# Designing an antibody against a COX assembly mitochondrial protein

The surface this antibody covers is mostly helical and crowded with charged side chains, with a few hydrophobic ones among them. It belongs to a COX assembly mitochondrial protein from Bilateria. Every structure and change in binding described here is predicted, not measured.

Target sequence: MLTGDPEDRSLRNIEIDVLIPKKMRDKARDEICTEEVKAFTECCKNSSIFMVITCRKENTALKNCLDKWYQNEEFKNKCKEEYLDERSEFRRTGIPRKHNK

Starting antibody Fv: VH: DVQLQESGPSLVKPSQTLSLTCSVTGDSVSSRAWSWIRKFPGNRLEYMGYVSASGYPYYNPSLKSRISITRDTSKNQYYLDLNSVTTEDTATYYCANQSGEYWGQGTLVTVSA VL: DIVLTQSPATLSVTPGNSVSLSCRASQSVSQFVHWYQQKSHESPRLLIKAASMLMSGIPSRFSGSGSGTDFTLSINSVETEDFGMYFCQQFLRNPETFGGGTKLEIK

Here is the predicted structure of the unmutated complex.
């Protein structure tokens, strides 16, 4: 748990170097590069033993999509603001948002 | 495969709370961000807010004092509560995932005395 | 709030001809624009993700272009099934916003 002032918007190095990049990759995978994820996943279902060779094209397309959005500064700033908002709420309440009833 | 369906009342009286449920099938409600969008008479669309995959809500500032978006992972549902409604809240309400790939059919909610 | 201005409000076209629909943002939204089609009594259908990414199942006659403030949805050789409303949406800044729509109708 990251303790601190809910109103503080500054970032620690681990947040800059690890946590925000992870959020960017997760958000791009889950909300933007969804067609590439579907294509890769479907290819993997149909290609048991030889999936590393058979699905290389689909995997490359997914990696290229994720990398494009990872390098986009407007996307990075969006993810940074979402991260800070979630951190602020956690500091205010002490309740992690990953768990619901 | 992924399907969303809105449910709730079609008529709500002014000053009451409008409560809607979106039932999600074919995907886990905890795997994506899920949105509420409404369409007013006259074809104007308004993005009301969403709940993130981590369960954190993001609200349109114009609604922030009145809106709540929550979810229940055990029922695979997420919810809209809009407090203190007026006739200006009459609209067709849609649930959708945040990427916009999957939408419910929409439910018309009329706010009238 | 970022205002999205769609033009024209109504576009009349004979099937077989090509059209372009405009969406202009009041400030830069980079590539963070979606395009939707909505026919009467139906839910919106995502056509183009992030300015130019054509969704699977959408005919290749649809394409999207633009970045920053100026975005275009193009339909080559319009078919009768294409008539209806078209909306753009920006998803960069909260609140996310929609354009006012363009009605594509038969001439």
């Amino acid at each position: 748990m990251l303790t601190g002032d809910p109103e503080d918007r500054s970032l620690r190095n681990i947040e800059i170097d690890v946590l925000i990049p992870k959020k960017m990759r997760d958000k791009a995978r889950d909300e933007i590069c969804t067609e590439e994820v579907k294509a890769f996943t479907e290819c993997c279902k149909n290609s048991s033993i030889f999936m590393v060779i058979t699905c290389r094209k689909e995997n490359t397309a997914l990696k290229n999509c994720l990398d494009k959005w990872y390098q986009n500064e407007e996307f990075k700033n969006k993810c940074k603001e979402e991260y800070l908002d979630e951190r602020s709420e956690f500091r205010r309440t002490g309740i992690p948002r990953k768990h619901n009833k | 495969d992924v399907q969303l369906q809105e449910s709730g009342p079609s008529l709500v009286k002014p000053s009451q709370t409008l409560s809607l449920t979106c039932s999600v099938t074919g995907d886990s409600v905890s795997s994506r961000a899920w949105s509420w969008i409404r369409k007013f008479p006259g074809n104007r669309l308004e993005y009301m807010g969403y709940v993130s995959a981590s369960g954190y809500p993001y609200y349109n500032p114009s609604l922030k004092s009145r809106i709540s978006i929550t979810r229940d992972t055990s029922k695979n549902q997420y919810y809209l509560d809009l407090n203190s409604v007026t006739t200006e809240d009459t609209a067709t309400y849609y649930c959708a995932n945040q990427s916009g790939e999957y939408w419910g059919q929409g439910t018309l909610v009329t706010v009238s005395a | 709030d970022i205002v999205l201005t769609q033009s024209p409000a109504t576009l009349s076209v004979t099937p077989g001809n090509s059209v372009s629909l405009s969406c202009r943002a009041s400030q830069s939204v980079s590539q963070f624009v979606h395009w939707y089609q909505q026919k009467s009594h139906e839910s919106p259908r995502l056509l183009i993700k992030a300015a130019s990414m054509l969704m699977s199942g959408i005919p290749s006659r649809f394409s999207g272009s633009g970045s920053g403030t100026d975005f275009t949805l193009s339909i080559n050789s319009v078919e009768t099934e294409d008539f209806g409303m078209y909306f753009c949406q920006q998803f960069l800044r909260n609140p996310e916003t929609f354009g006012g729509g363009t009605k594509l109708e038969i001439k």

Numbering runs sequentially along each chain, without a standard antibody scheme. Each design mutates the baseline, the best design up to that point, and is compared with it. Mutations come in groups, so an outcome belongs to the whole group.

## Design 1

Are heavy-chain R32K and light-chain Q31E predicted to weaken binding?

No, they are predicted to strengthen it, and both enter the baseline. Light-chain residue 31, in CDR-L1, trades a hydrogen bond to target K68 for a salt bridge, a plausible gain from pairing opposite charges. In CDR-H1, the arginine only grazes the target, whereas the lysine rests against target D30.

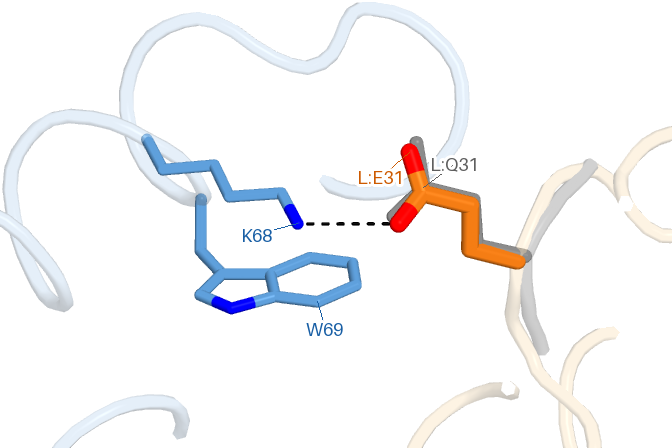
Light-chain Q31E beside target K68 and W69, with the old side chain gray, the new one orange and the target blue. Each close-up shows one of several predicted models, with close polar atoms joined by dashes; some don't hold up in repeat predictions, and the text doesn't count them.

## Design 2

What is your verdict on heavy-chain S30T and S54G with light-chain E31S and S56N: a help, a hindrance or neither for predicted binding?

A large hindrance, so the baseline stays. Light-chain S31 gives up the salt bridge to target K68, and N56 lacks the serine's hydrogen bonds to target E35. Heavy-chain G54 loses the packing against target R97, while T30 makes no lasting contact. The lost polar pairings are a likely cost.

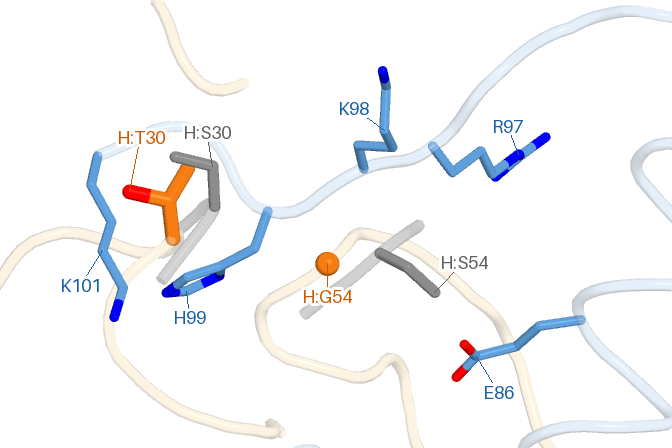
Heavy-chain S54G and S30T with target E86, R97, K98, H99 and K101.

## Design 3

Is predicted binding better after heavy-chain S31R and Q98H with light-chain S52M and M53N, or not?

Better, yes, and all four are carried forward. In CDR-H3, H98 keeps the glutamine's packing against target E31 and adds a hydrogen bond, while heavy-chain Y58 shifts its hydrogen bonding to target D85. Either may contribute. Heavy-chain R31 only brushes target D30, and neither new light-chain residue makes steady contact.

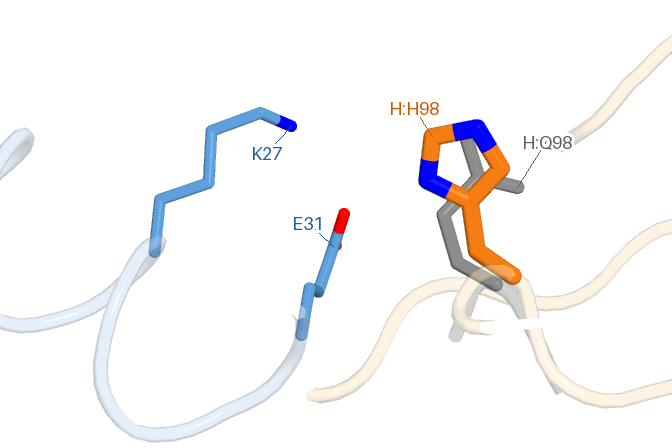
Heavy-chain Q98H with target K27 and E31.

## Design 4

True or false: heavy-chain Y58A and S99Y with light-chain E31K make the antibody a weaker predicted binder.

True, far weaker, and the design is dropped. It cannot be placed reliably on the target, so only the old contacts offer clues. Alanine removes the ring lying against target E82 and D85, tyrosine may crowd the serine's spot beside target E31, and lysine would put a positive charge opposite target K68.

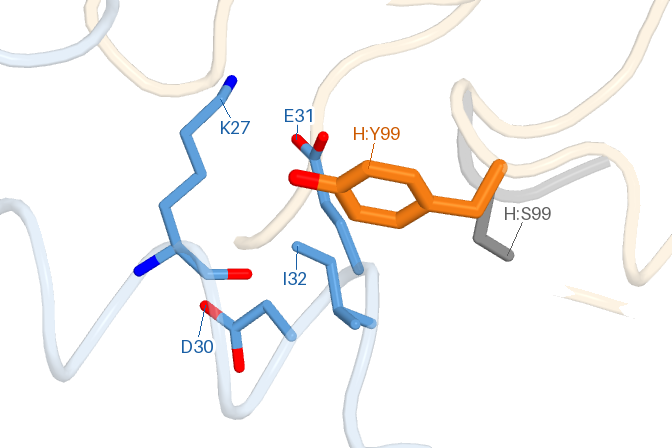
Heavy-chain S99Y, laid onto the baseline's pose, with target K27, D30, E31 and I32.

## Design 5

Say whether heavy-chain A33V with light-chain F91L and L92I hurts or helps predicted binding.

It hurts badly, and the baseline stands. Heavy-chain V33 presses closer to target E31. In CDR-L3, the backbone hydrogen bond to target K78 moves from residue 92 to 91, and I92 lies against target E74 and K78. These contacts hardly explain the drop, although heavy-chain Y50 and S54 lose their hydrogen bonds to target E82 and E86.

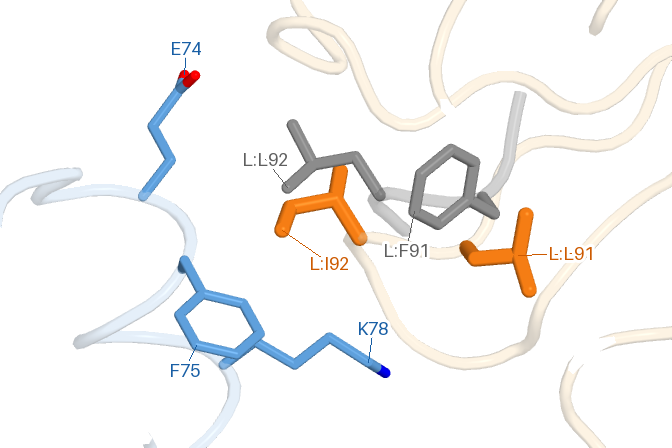
Light-chain L92I and F91L with target E74, F75 and K78.

## Design 6

Should heavy-chain S54F, G55E and Y58W be expected to weaken binding?

Yes, and they are discarded. All three sit in CDR-H2. F54 has no hydroxyl to bond with target E86, and W58 loses the tyrosine's hold on target E82 and D85. E55, like the glycine, hardly reaches the target. Larger rings seem poor substitutes for hydroxyls along this acidic stretch.

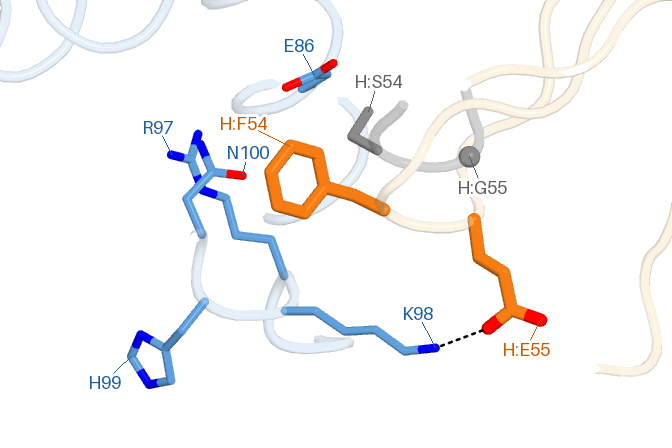
Heavy-chain S54F and G55E with target E86, R97, K98, H99 and N100.

## Design 7

How would you judge heavy-chain Y50R and Y56N: a predicted help, a hindrance or neither?

A serious hindrance, leaving the baseline as it is. R50 turns a hydrogen bond to target E82 into a salt bridge, but also sits near the positive target K78. N56 contacts target E86 and hydrogen-bonds to R97, yet no longer spans D85, E86 and E89. Repulsion and lost ring packing may outweigh the new bonds.

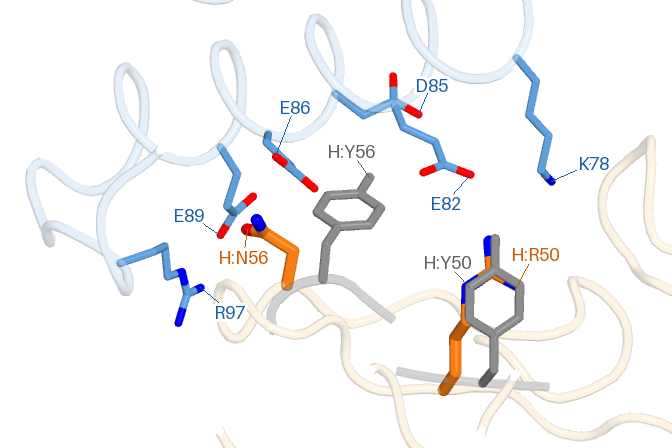
Heavy-chain Y56N and Y50R with target K78, E82, D85, E86, E89 and R97.

## Design 8

With heavy-chain G55Q, Y56K and E101H plus light-chain K49W, is modelled binding better or not?

Not better but much worse, with no trustworthy pose, so none is kept. In the baseline, heavy-chain E101 and light-chain framework residue K49 both hydrogen-bond to target T34, and E101 pairs with target K38. Replacing both probably disrupts that polar network, while the heavy-chain Y56 ring is removed too.

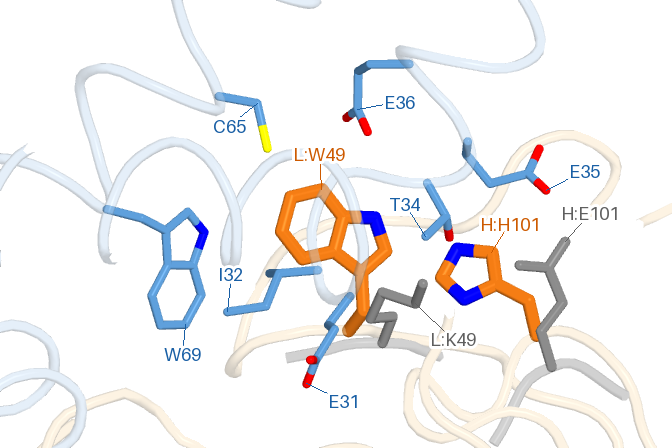
Light-chain K49W and heavy-chain E101H with target E31, I32, T34, E35, E36, C65 and W69.

## Design 9

True or false: heavy-chain E101S with light-chain S30P and L92Y lowers predicted binding.

True, and the baseline holds. The short S101 loses the bonds to target T34 and K38, which escaping the like charge of target E35 apparently does not offset. Light-chain P30 still meets target E74, and Y92 keeps the backbone bond to target K78, but the salt bridge to target K68 disappears.

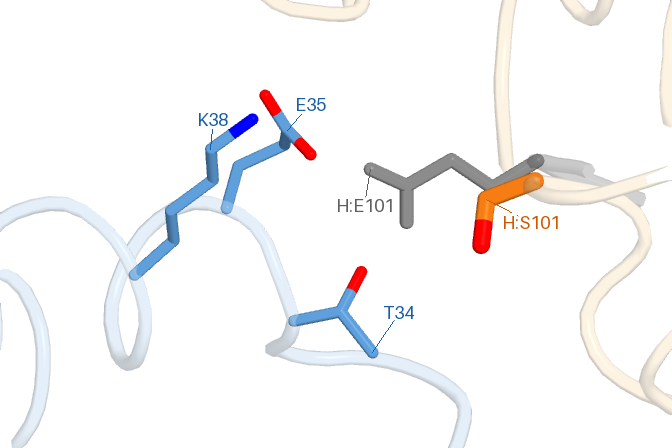
Heavy-chain E101S with target T34, E35 and K38.

## Design 10

Say whether heavy-chain A33G and Y50S with light-chain L92S should help or hurt binding.

They are predicted to hurt greatly and are set aside. No dependable pose emerges. Every side chain shrinks: the alanine near target E31, the tyrosine that reaches target E82, and the leucine whose backbone bonds to target K78. The loops may lose support as well as reach.

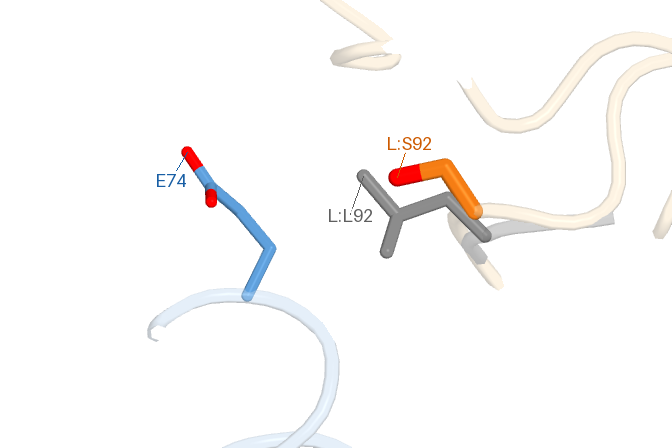
Light-chain L92S, laid onto the baseline's pose, with target E74.

## Design 11

Do heavy-chain Y56R and light-chain S56H weaken modelled binding?

Yes, sharply, so neither is adopted. Arginine might seem suited to target D85, E86 and E89, but it touches only D85 and forms no salt bridge. The tyrosine's broad face appears to matter more than charge. Light-chain H56 keeps the backbone bond to target E35 but loses the side-chain one.

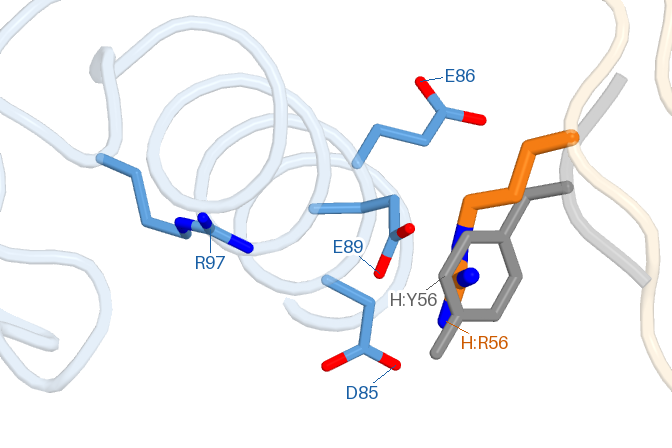
Heavy-chain Y56R with target D85, E86, E89 and R97.

## Design 12

What is your call on heavy-chain Y58K and light-chain F91G: help, hindrance or neither for predicted binding?

Neither, really, and the baseline is retained. K58 replaces the tyrosine's packing and hydrogen bond with a salt bridge to target D85, perhaps an even trade. G91 loses a ring that only skims target K78 and bonds to that residue through its backbone.

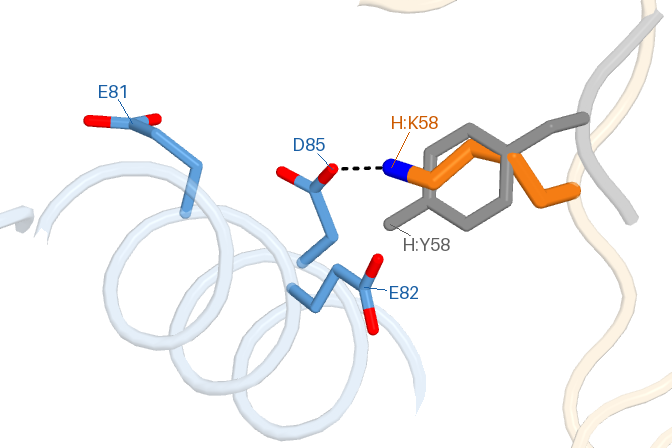
Heavy-chain Y58K with target E81, E82 and D85.

## Design 13

Is binding expected to be better after heavy-chain Y50F, S54I and Y56I with light-chain S30R, or not?

Not: it is predicted to be far worse, and the design is dropped. Its pose is too uncertain to read. The heavy-chain mutations strip hydroxyls from CDR-H2, including those bonded to target E82 and E86, probably leaving a greasy patch facing carboxylates. What arginine does beside target E74 is unknown.

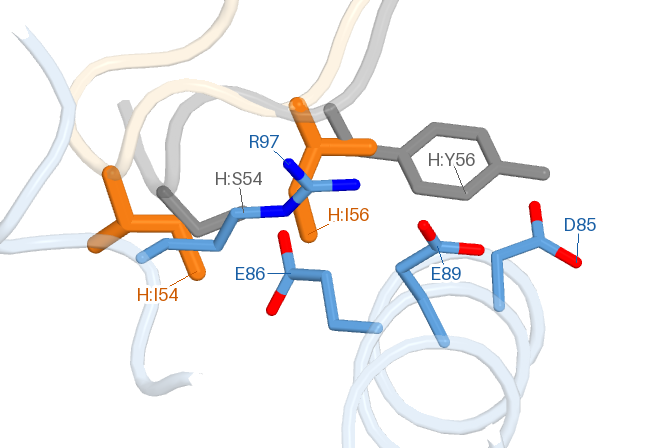
Heavy-chain S54I and Y56I, laid onto the baseline's pose, with target D85, E86, E89 and R97.

## Design 14

True or false: heavy-chain S54I with light-chain M55Y and F91E gives a weaker predicted binder.

True, by a wide margin, and the baseline remains. I54 still lies against target E86 and R97 but loses the hydrogen bond. Light-chain E91 gains a backbone bond to target K78 yet brings negative charge near target E31. These costs may outweigh light-chain Y55, which stays against target E35 and adds a hydrogen bond to K38.

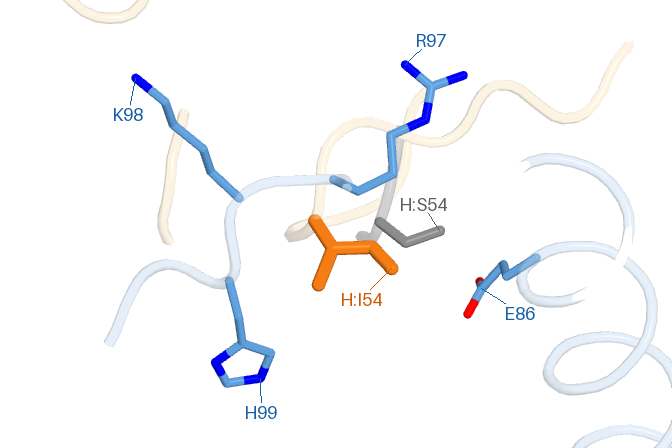
Heavy-chain S54I with target E86, R97, K98 and H99.

## Design 15

Say whether heavy-chain Y50L with light-chain S30H, F32S and F91W hurts or helps modelled binding.

It hurts severely, leaves no credible pose and is discarded. Light-chain F32 normally nestles against target W69, E74 and F75, a largely aromatic patch that serine probably cannot cover. Leucine also cannot make the heavy-chain tyrosine's bond to target E82, and the two added rings may crowd the interface.

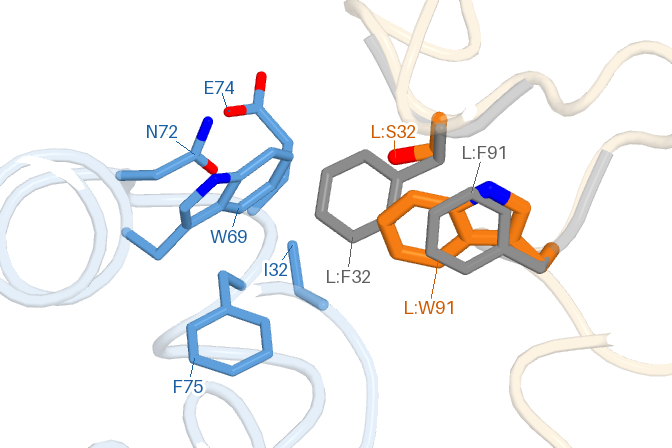
Light-chain F32S and F91W, laid onto the baseline's pose, with target I32, W69, N72, E74 and F75.

## Design 16

Are heavy-chain H98Q and S99M with light-chain N53M predicted to weaken binding?

No, they are predicted to strengthen it, and this becomes the baseline. M99 extends the serine's contact with target E31 to the hydrophobic I32, a likely benefit of a long, flexible nonpolar side chain. Heavy-chain K32 and A33 gain hydrogen bonds to target D30 and E31. The restored Q98 and M53 make only glancing contact. The gain comes despite losing the bonds from heavy-chain H98, Y50 and E101 to target E31, E82 and K38, respectively, so none of these seems essential.

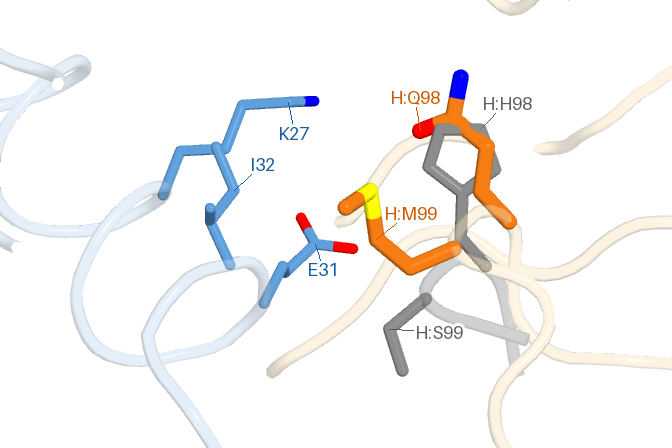
Heavy-chain H98Q and S99M with target K27, E31 and I32.

## What this target wants from a binder

Design 16 is the best overall, with a confidently modelled interface and far better predicted binding than the start. It carries heavy-chain S31R, R32K and S99M and light-chain Q31E and S52M.

Final sequence: VH: DVQLQESGPSLVKPSQTLSLTCSVTGDSVSRKAWSWIRKFPGNRLEYMGYVSASGYPYYNPSLKSRISITRDTSKNQYYLDLNSVTTEDTATYYCANQMGEYWGQGTLVTVSA VL: DIVLTQSPATLSVTPGNSVSLSCRASQSVSEFVHWYQQKSHESPRLLIKAAMMLMSGIPSRFSGSGSGTDFTLSINSVETEDFGMYFCQQFLRNPETFGGGTKLEIK

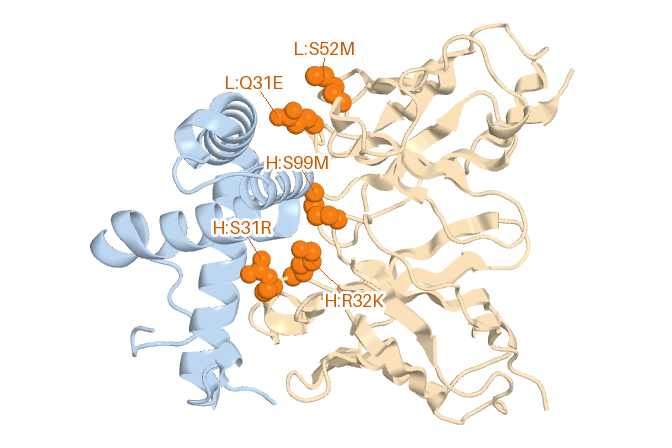
The final complex, with the target pale blue, the antibody pale orange and side chains that differ from the start as orange spheres.

The predictions favor well-placed opposite charges: light-chain E31 facing target K68, and heavy-chain R31 and K32 beside target D30, with R31 now forming a salt bridge. They favor methionine at heavy-chain 99 against target E31 and I32, and an aromatic light-chain F32 against target W69 and F75.

Along target E82, D85, E86 and E89, they favor hydroxyls and tyrosine rings: heavy-chain S52, S54, Y56 and Y58, although lysine appears tolerable at 58. Heavy-chain Y50 is worth keeping even without its hydrogen bond, since every design replacing it fares much worse. Around target T34 and E35, they favor the hydrogen bonds of heavy-chain E101 and light-chain K49 and S56, while the CDR-L3 backbone holds target K78.

With the caution that no mutation is tested alone, the predictions argue against replacing heavy-chain Y56, exchanging CDR-H2 hydroxyls for hydrophobic bulk, and introducing charges near like charges on the target.